Side-chain substitutions in a minibinder against HuvX

The target was the bacterial heme utilization protein HuvX: MFKNSVTPDIKARIIDMIDENPSTMPSQMAAQLHISEAAVVSALPDPMGTFVDASHFDTVWEAMTGWEKITFLRQSPTSVIEVKGKLPRGTHGHGYFNLMDKNNPLGGHLKVDKLGAICFLEKPFFGLESLSVQFYDTHGDHMFAVYAGREKRTLIPSVKAGFHALRNQLTNQE

The starting minibinder had this sequence: MESDEDFLFYLIFIFRIYFDDTDSPEEFLEELEELLEEQKKSGKFSEKEIKLMEEAIEAFRKNFIQ

All structures and binding effects described here were predicted by computation, and none was measured.

1. F19D+E31L+E34H changed a loop residue and two positions in the binder's second helix. Phe19 had rested against the target's Arg153, both glutamates had formed salt bridges with that arginine, and Glu31 had also paired with the target's Lys152. Computed binding went down sharply, and the starting design remained the lead. The variant could not be placed on the target with confidence, so its contacts were unknown. Disturbing several partners of this basic patch at once may have been too much.

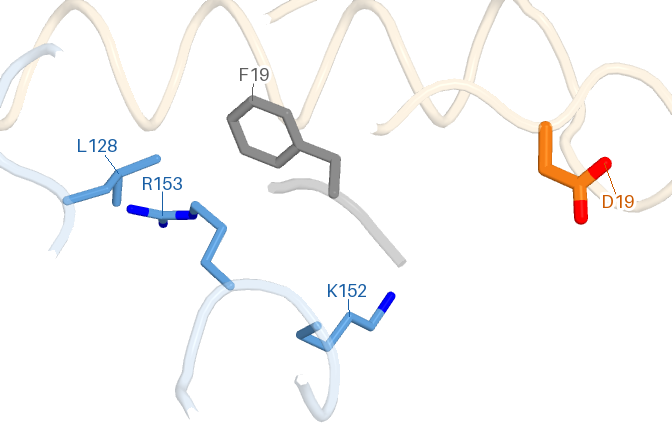
F19D, with the variant laid onto the earlier pose, is shown near the target's Leu128, Lys152 and Arg153, with the old side chain gray, the new one orange and target residues blue. Dashes in these pictures mark polar contacts in a single prediction; the text goes by what most predictions agree on, which may be fewer bonds.

2. K48V replaced a lysine in the third helix that had lain against the target's Glu20 and formed a salt bridge with it. This design was a better predicted binder and became the current lead. Val48 touched the target's Asn21, while the binder's Glu49 gained a hydrogen bond to target Ser23 and its Met53 reached target Phe126. Exposed salt bridges often contribute little, and a compact side chain may have let the helix settle more favorably.

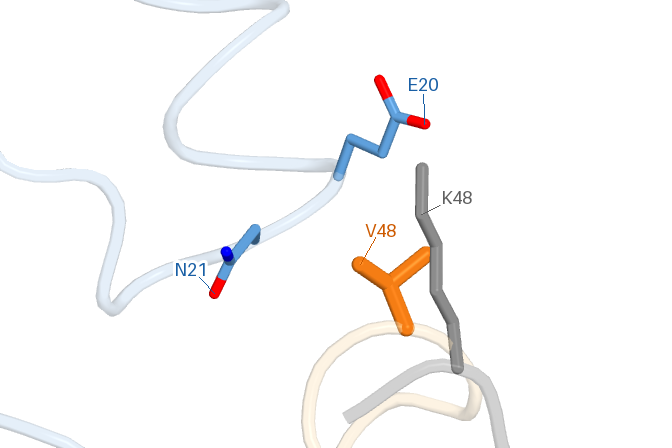
K48V is shown beside the target's Glu20 and Asn21.

3. L11A shortened a first-helix residue that had packed against the target's Phe125 and Phe126. Predicted affinity decreased, so Leu11 stayed. The alanine only grazed target Met25 and Phe125, and the binder's Val48 and Glu49 lost their contacts with target Asn21 and Ser23. A methyl group was probably too small to cover this hydrophobic surface.

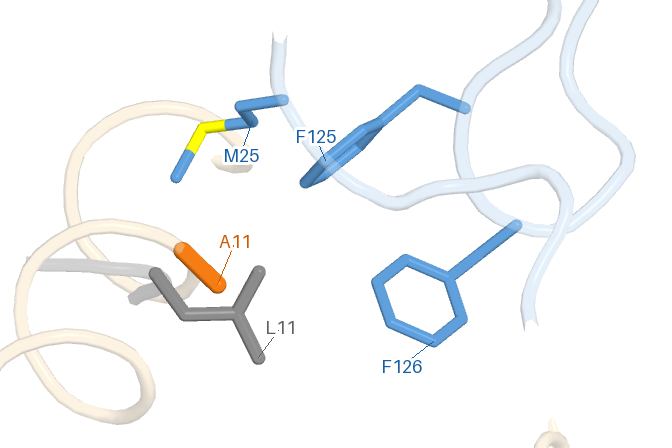
L11A is shown with the target's Met25, Phe125 and Phe126.

4. In Q39M+S46T+E47K, the outgoing Gln39 and Ser46 had hydrogen-bonded to the backbones of target Phe126 and Glu20, respectively, while Glu47 had made no lasting contact. The modelled interface improved, and all three substitutions entered the current lead. Met39, in the second helix, packed against target Phe126, Thr46 kept the serine's hydrogen bond, and Lys47 stayed clear of the target. The binder's Val48 and Glu49 also picked up contacts with target Glu20 and Asn21. Methionine suits an aromatic neighbor, but its contribution could not be separated from the others.

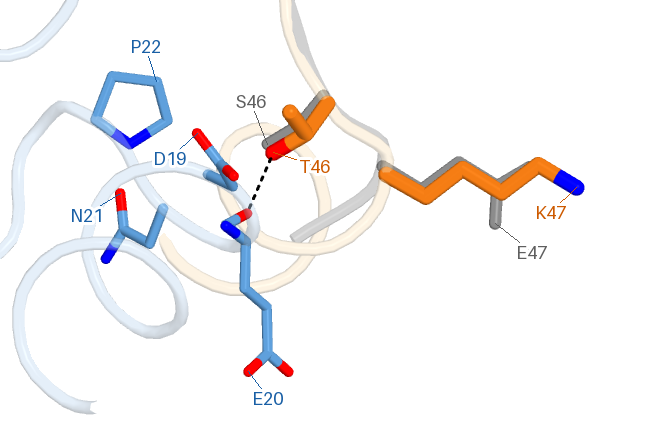
S46T and E47K are shown near the target's Asp19, Glu20, Asn21 and Pro22.

5. F13R+F45Q exchanged two aromatic residues for polar ones. Phe13 in the first helix had just brushed the target's Glu82, and Phe45, in a loop, had covered target Phe126 and Gly127. The pair was predicted to diminish binding and was dropped. Arg13 found no steady partner, and Gln45 retained Gly127 but not Phe126. Lost aromatic packing may have outweighed a new salt bridge from the binder's Arg16 to target Glu82, although either substitution could have been responsible.

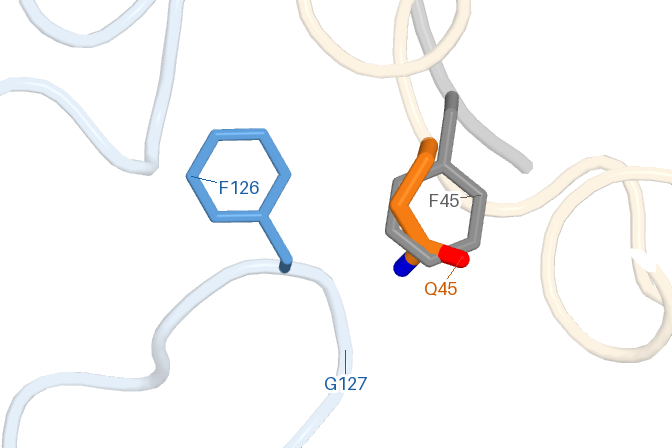
F45Q is shown next to the target's Phe126 and Gly127.

6. I14M+A56V altered Ile14, which had packed from the first helix against target Met25 and Phe125, and Ala56, a third-helix residue with no steady target contact. Computed binding went up, and both were carried forward. Met14 kept Phe125 and traded Met25 for target Leu73, while Val56 remained off the interface. The binder's Phe13 now met target Val80, and its Tyr10 shifted its packing from Val80 to Gln75. Flexible methionine may have fitted the hydrophobic face of the target's strands better, though valine could have helped indirectly.

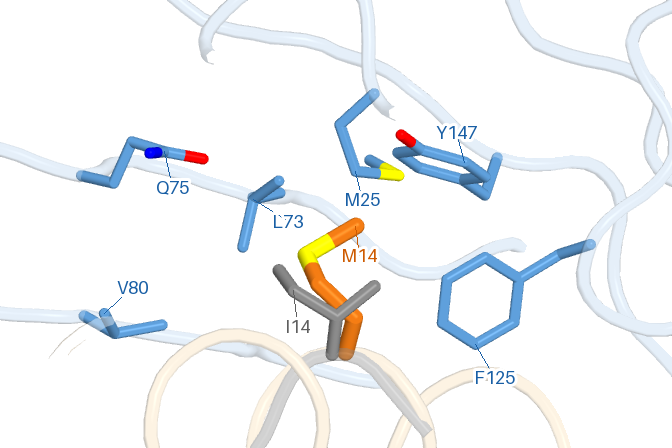
I14M is shown among the target's Met25, Leu73, Gln75, Val80, Phe125 and Tyr147.

7. L11Y+R16G changed two first-helix positions. Leu11 had contacted target Phe125 and Phe126, and Arg16 had hydrogen-bonded to target Lys84 through its backbone. Predicted affinity increased, making this design the current lead. Tyr11 kept both phenylalanines, added packing against target Met25 and Gln28, and hydrogen-bonded to Gln28 and the Met25 backbone. Gly16 preserved the backbone bond. The binder's Phe7 gained target Ser27 and Ala31 and its Met14 gained Tyr147, while its Tyr10 let go of Gln75. A ring with a polar tip plausibly suited this partly polar site, but removing a positive charge near Lys84 may also have helped.

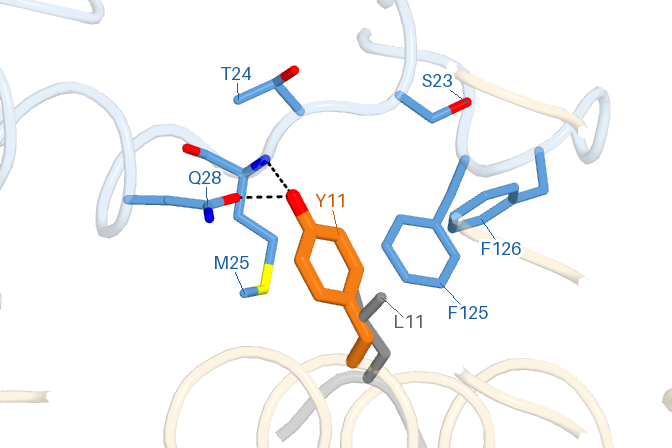
L11Y is shown with the target's Ser23, Thr24, Met25, Gln28, Phe125 and Phe126.

8. Y11W+F13Y+L35I replaced the newly installed Tyr11, along with Phe13, which had touched target Val80, and second-helix Leu35, which had touched target Leu128. The result was a much poorer predicted binder and was set aside. Trp11 packed against the same residues as the tyrosine but exchanged its hydrogen bonds for one to the backbone of target Ser23. Tyr13 only skimmed target Glu82, and Ile35 contacted target Leu128 and Arg153. The binder's Phe7 lost target Met25, Ser27 and Ala31, suggesting that the bulkier rings may have displaced the start of the first helix.

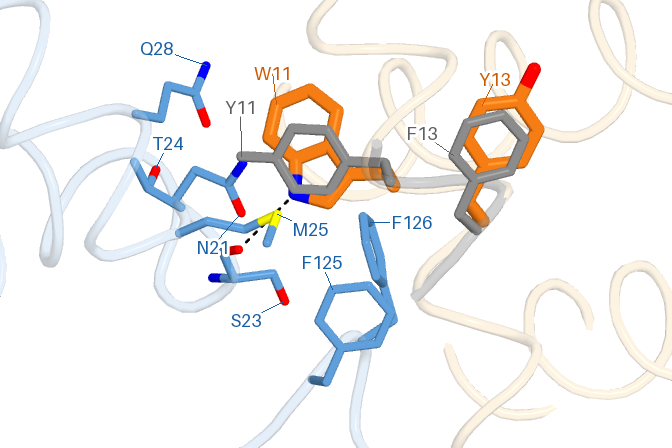
Y11W and F13Y are shown with target residues including Ser23, Met25, Gln28, Phe125 and Phe126.

9. E31N removed the charge from a second-helix residue that had formed a salt bridge with target Arg153. Computed binding was essentially unchanged, and Glu31 was retained. Asn31 made no stable contact, and the binder's Met14 slipped away from target Tyr147. The bridge appeared dispensable, perhaps because the binder's Glu38 also paired with Arg153 in the current lead.

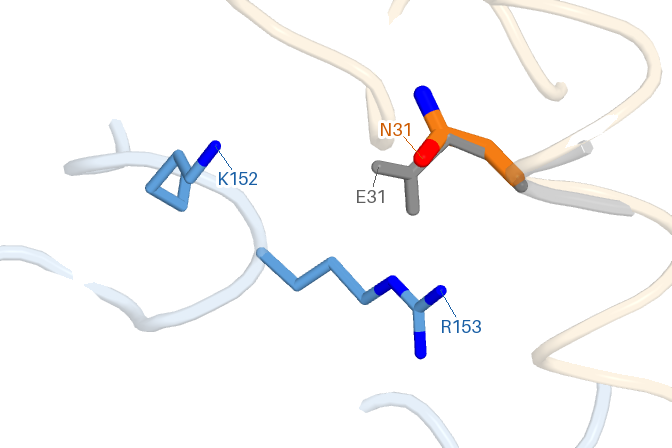
E31N is shown near the target's Lys152 and Arg153.

10. F15V+Y18N shrank two aromatic residues of the first helix. Phe15 had packed on target Phe125 and Phe126. Tyr18 had nestled among target Phe125, Leu128, Ser130 and Arg150, hydrogen-bonding to Ser130. The modelled interface deteriorated severely, and neither substitution was kept. Val15 still reached both phenylalanines, but Asn18 lost Phe125 and Ser130 while gaining a hydrogen bond to Arg150. The binder's Gly16 also lost its backbone bond to target Lys84. The smaller side chains probably left the center of the interface underfilled.

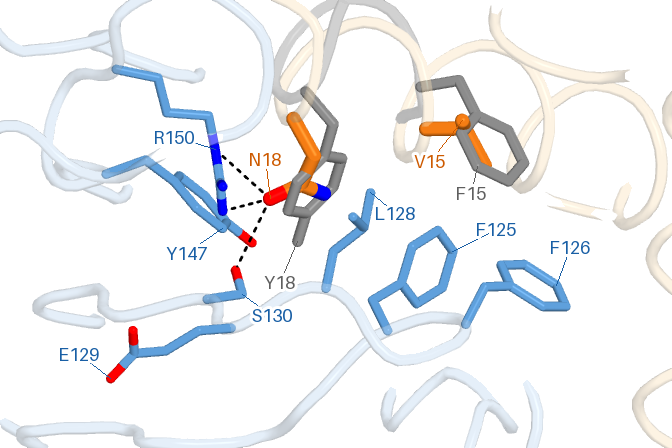
Y18N and F15V are shown with target residues including Phe125, Phe126, Leu128, Ser130 and Arg150.

11. E2L+L35V involved Glu2, which had lightly touched target Pro77 from the binder's N-terminus, and Leu35, which had packed against target Leu128. Predicted affinity held about level, and the current lead stood. Leu2 was just as marginal, and Val35 contacted target Arg153 instead of Leu128. The binder's Tyr10 gained hydrogen bonds to the backbone of target Ser76 and Pro77, while its Met14 lost target Tyr147 and its Asp20 lost the bridge to target Lys84. These shifts may have offset one another.

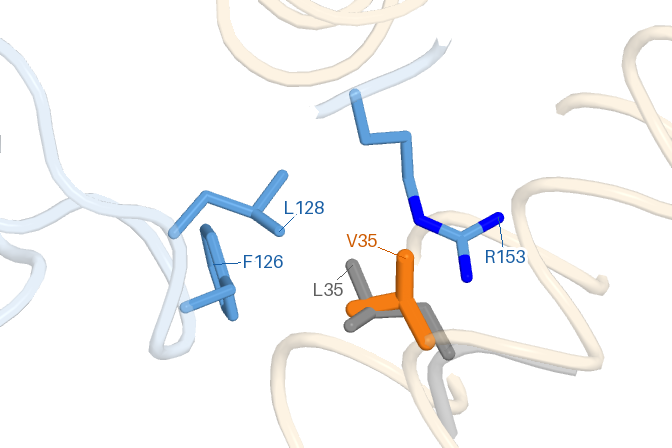
L35V is shown beside the target's Phe126, Leu128 and Arg153.

12. D20P+Q66N changed the binder's Asp20, a loop residue bridging to target Lys69 and Lys84, and its C-terminal Gln66, which had no steady partner. The design was neither a better nor a poorer predicted binder and was not adopted. Pro20 packed against Lys84, Asn66 stayed free, and the binder's Asp21 gained a hydrogen bond to the backbone of target Lys152. These contacts, or a stiffer loop, may have compensated for the lost salt bridges.

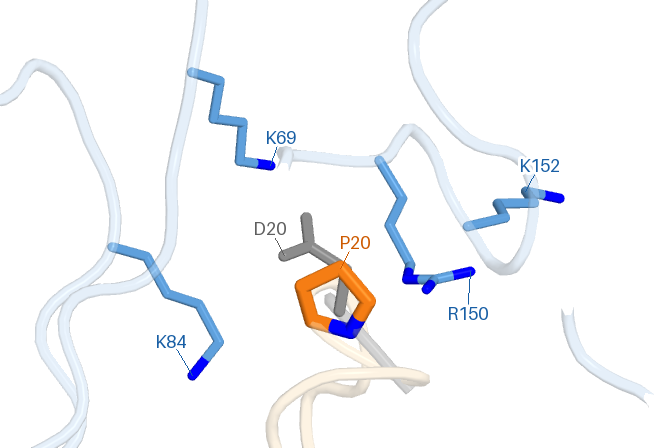
D20P is shown with the target's Lys69, Lys84, Arg150 and Lys152.

13. M1F+D20P again replaced the lysine-bridging Asp20, this time together with the binder's Met1, which had made no lasting contact. Computed binding hardly moved, leaving the current lead in place. Phe1 merely brushed target Ala31, and Pro20 again lay against target Lys84. The binder's Asp21 bonded to the target's Lys152 backbone and took over the salt bridge to Lys69, suggesting that one acidic residue in this loop could partly cover for another.

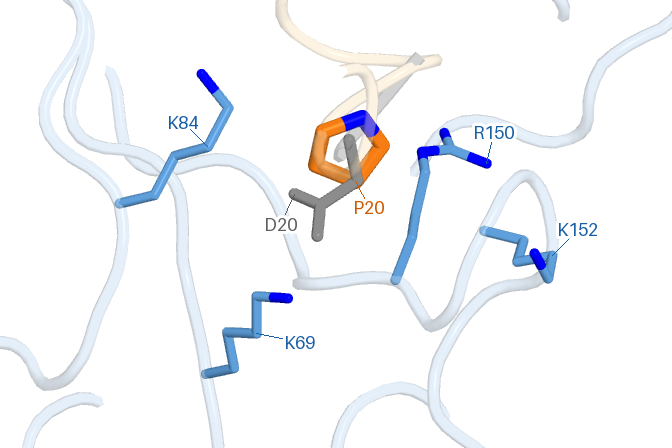
D20P, here from the design that also carried M1F, is shown near the target's Lys69, Lys84, Arg150 and Lys152.

14. I17T+V48I altered first-helix Ile17, which had packed on target Thr71 and Tyr147, and Val48, which had touched target Glu20 and Asn21. Predicted affinity fell, so both original residues stayed. Thr17 kept Thr71 but exchanged Tyr147 for target Glu82, whereas Ile48 had the same partners as the valine. Reduced hydrophobic contact at position 17 seemed the likelier cause, though it was not tested alone.

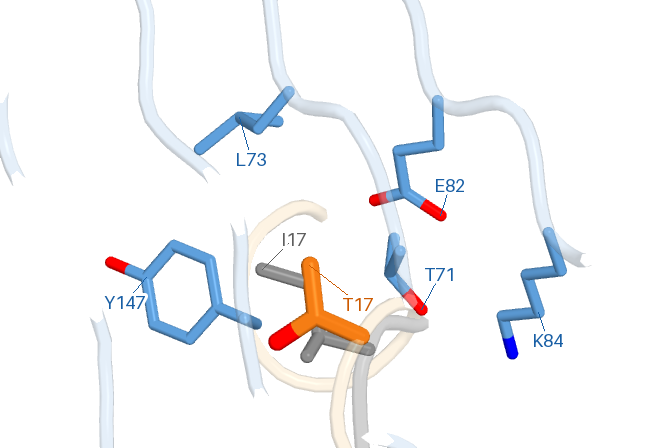
I17T is shown with the target's Thr71, Leu73, Glu82, Lys84 and Tyr147.

15. Y18S+D20E+D21L changed the end of the binder's first helix and the following loop. Tyr18 had occupied its site between target Phe125, Leu128, Ser130 and Arg150, Asp20 had paired with target Lys69 and Lys84, and Asp21 with target Lys152. The combination was predicted to diminish binding greatly and was discarded. Ser18 made only glancing contacts. The binder's new Glu20 kept the Lys69 bridge and leaned on Lys152, while its Leu21 packed against Lys84. As in design 10, losing the tyrosine ring was a likely cause, here possibly compounded by lost salt bridges.

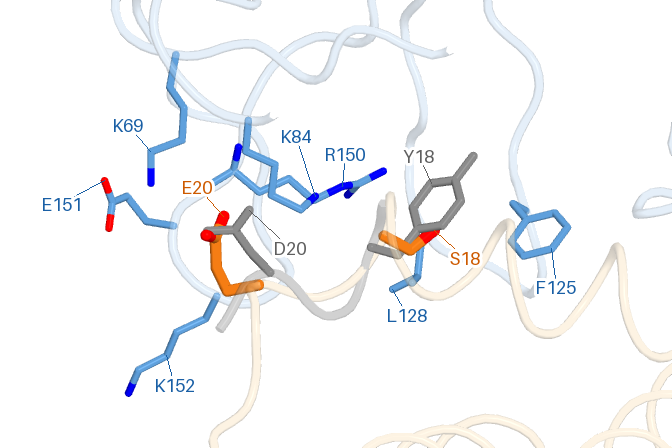
Y18S and D20E are shown with target residues including Lys69, Lys84, Phe125, Leu128, Arg150 and Lys152.

16. F7V+F15W made one first-helix phenylalanine smaller and another larger. Phe7 had covered target Met25, Ser27, Gln28 and Ala31, and Phe15 had met target Phe125 and Phe126. The modelled interface deteriorated, and the current lead was kept. Val7 scarcely reached Gln28, while Trp15 held both phenylalanines and added target Leu128. The binder's Tyr11 lost its hydrogen bond to the target's Met25 backbone, and its Met14 and Val48 lost target Tyr147 and Asn21. Missing packing at position 7, crowding at position 15, or both could explain the decline.

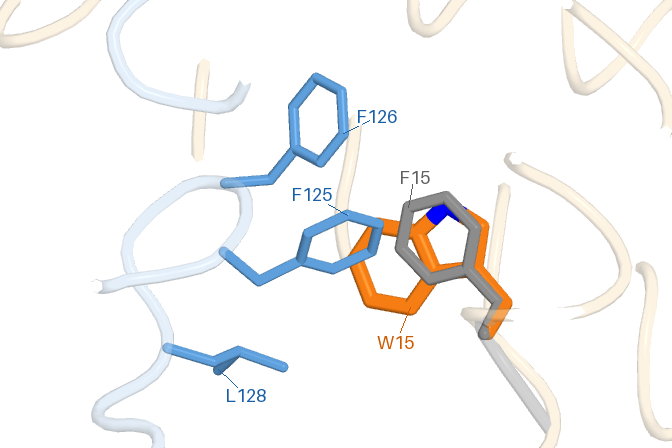
F15W is shown against the target's Phe125, Phe126 and Leu128.

Design 7 was the best overall, a far better predicted binder than the start, with a confidently modelled interface. It carried L11Y+I14M+R16G+Q39M+S46T+E47K+K48V+A56V, giving this sequence: MESDEDFLFYYIFMFGIYFDDTDSPEEFLEELEELLEEMKKSGKFTKVEIKLMEEVIEAFRKNFIQ

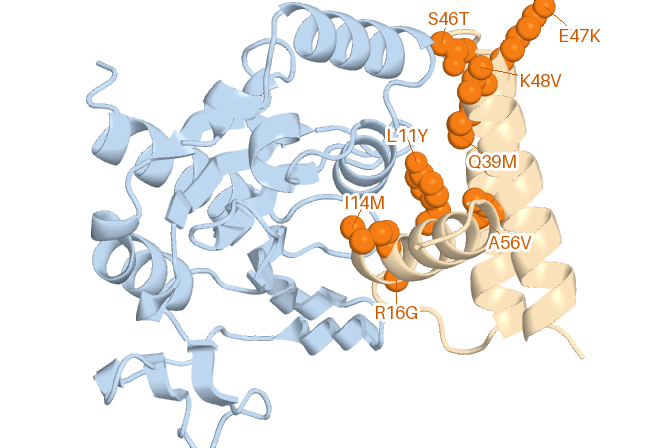
The whole final complex is shown with the target pale blue, the binder pale orange and the side chains that differ from the start as orange spheres.

The predictions favor a binder that covers the target's Phe125 and Phe126 with substantial hydrophobic side chains, here Tyr11, Met14 and Phe15 from the first helix, supported by Met39, Phe45, Leu52 and Met53. Tyrosine suits binder positions 11 and 18, where it combines packing with hydrogen bonds to target Met25 and Gln28 at one site and Ser130 at the other. The binder's Phe7 against the target helix around Gln28, and its Ile17 against target Tyr147, appear worth keeping. At binder position 48, valine is favored over lysine despite the salt bridge given up.

The predictions also favor some acidic residues facing the target's Lys69, Lys84, Lys152 and Arg153, although the bridges from the binder's Asp20 or Glu31 could be given up individually with little effect, and substitutions at the binder's termini made no evident difference. They argue against small side chains at binder positions 7, 11 and 18, polar replacements at 17 and 45, and removing several partners of the basic patch together. Tryptophan at 11 or 15 appeared only in poorer predicted binders. Most of these preferences came from combined substitutions, so the share of any one position remains uncertain.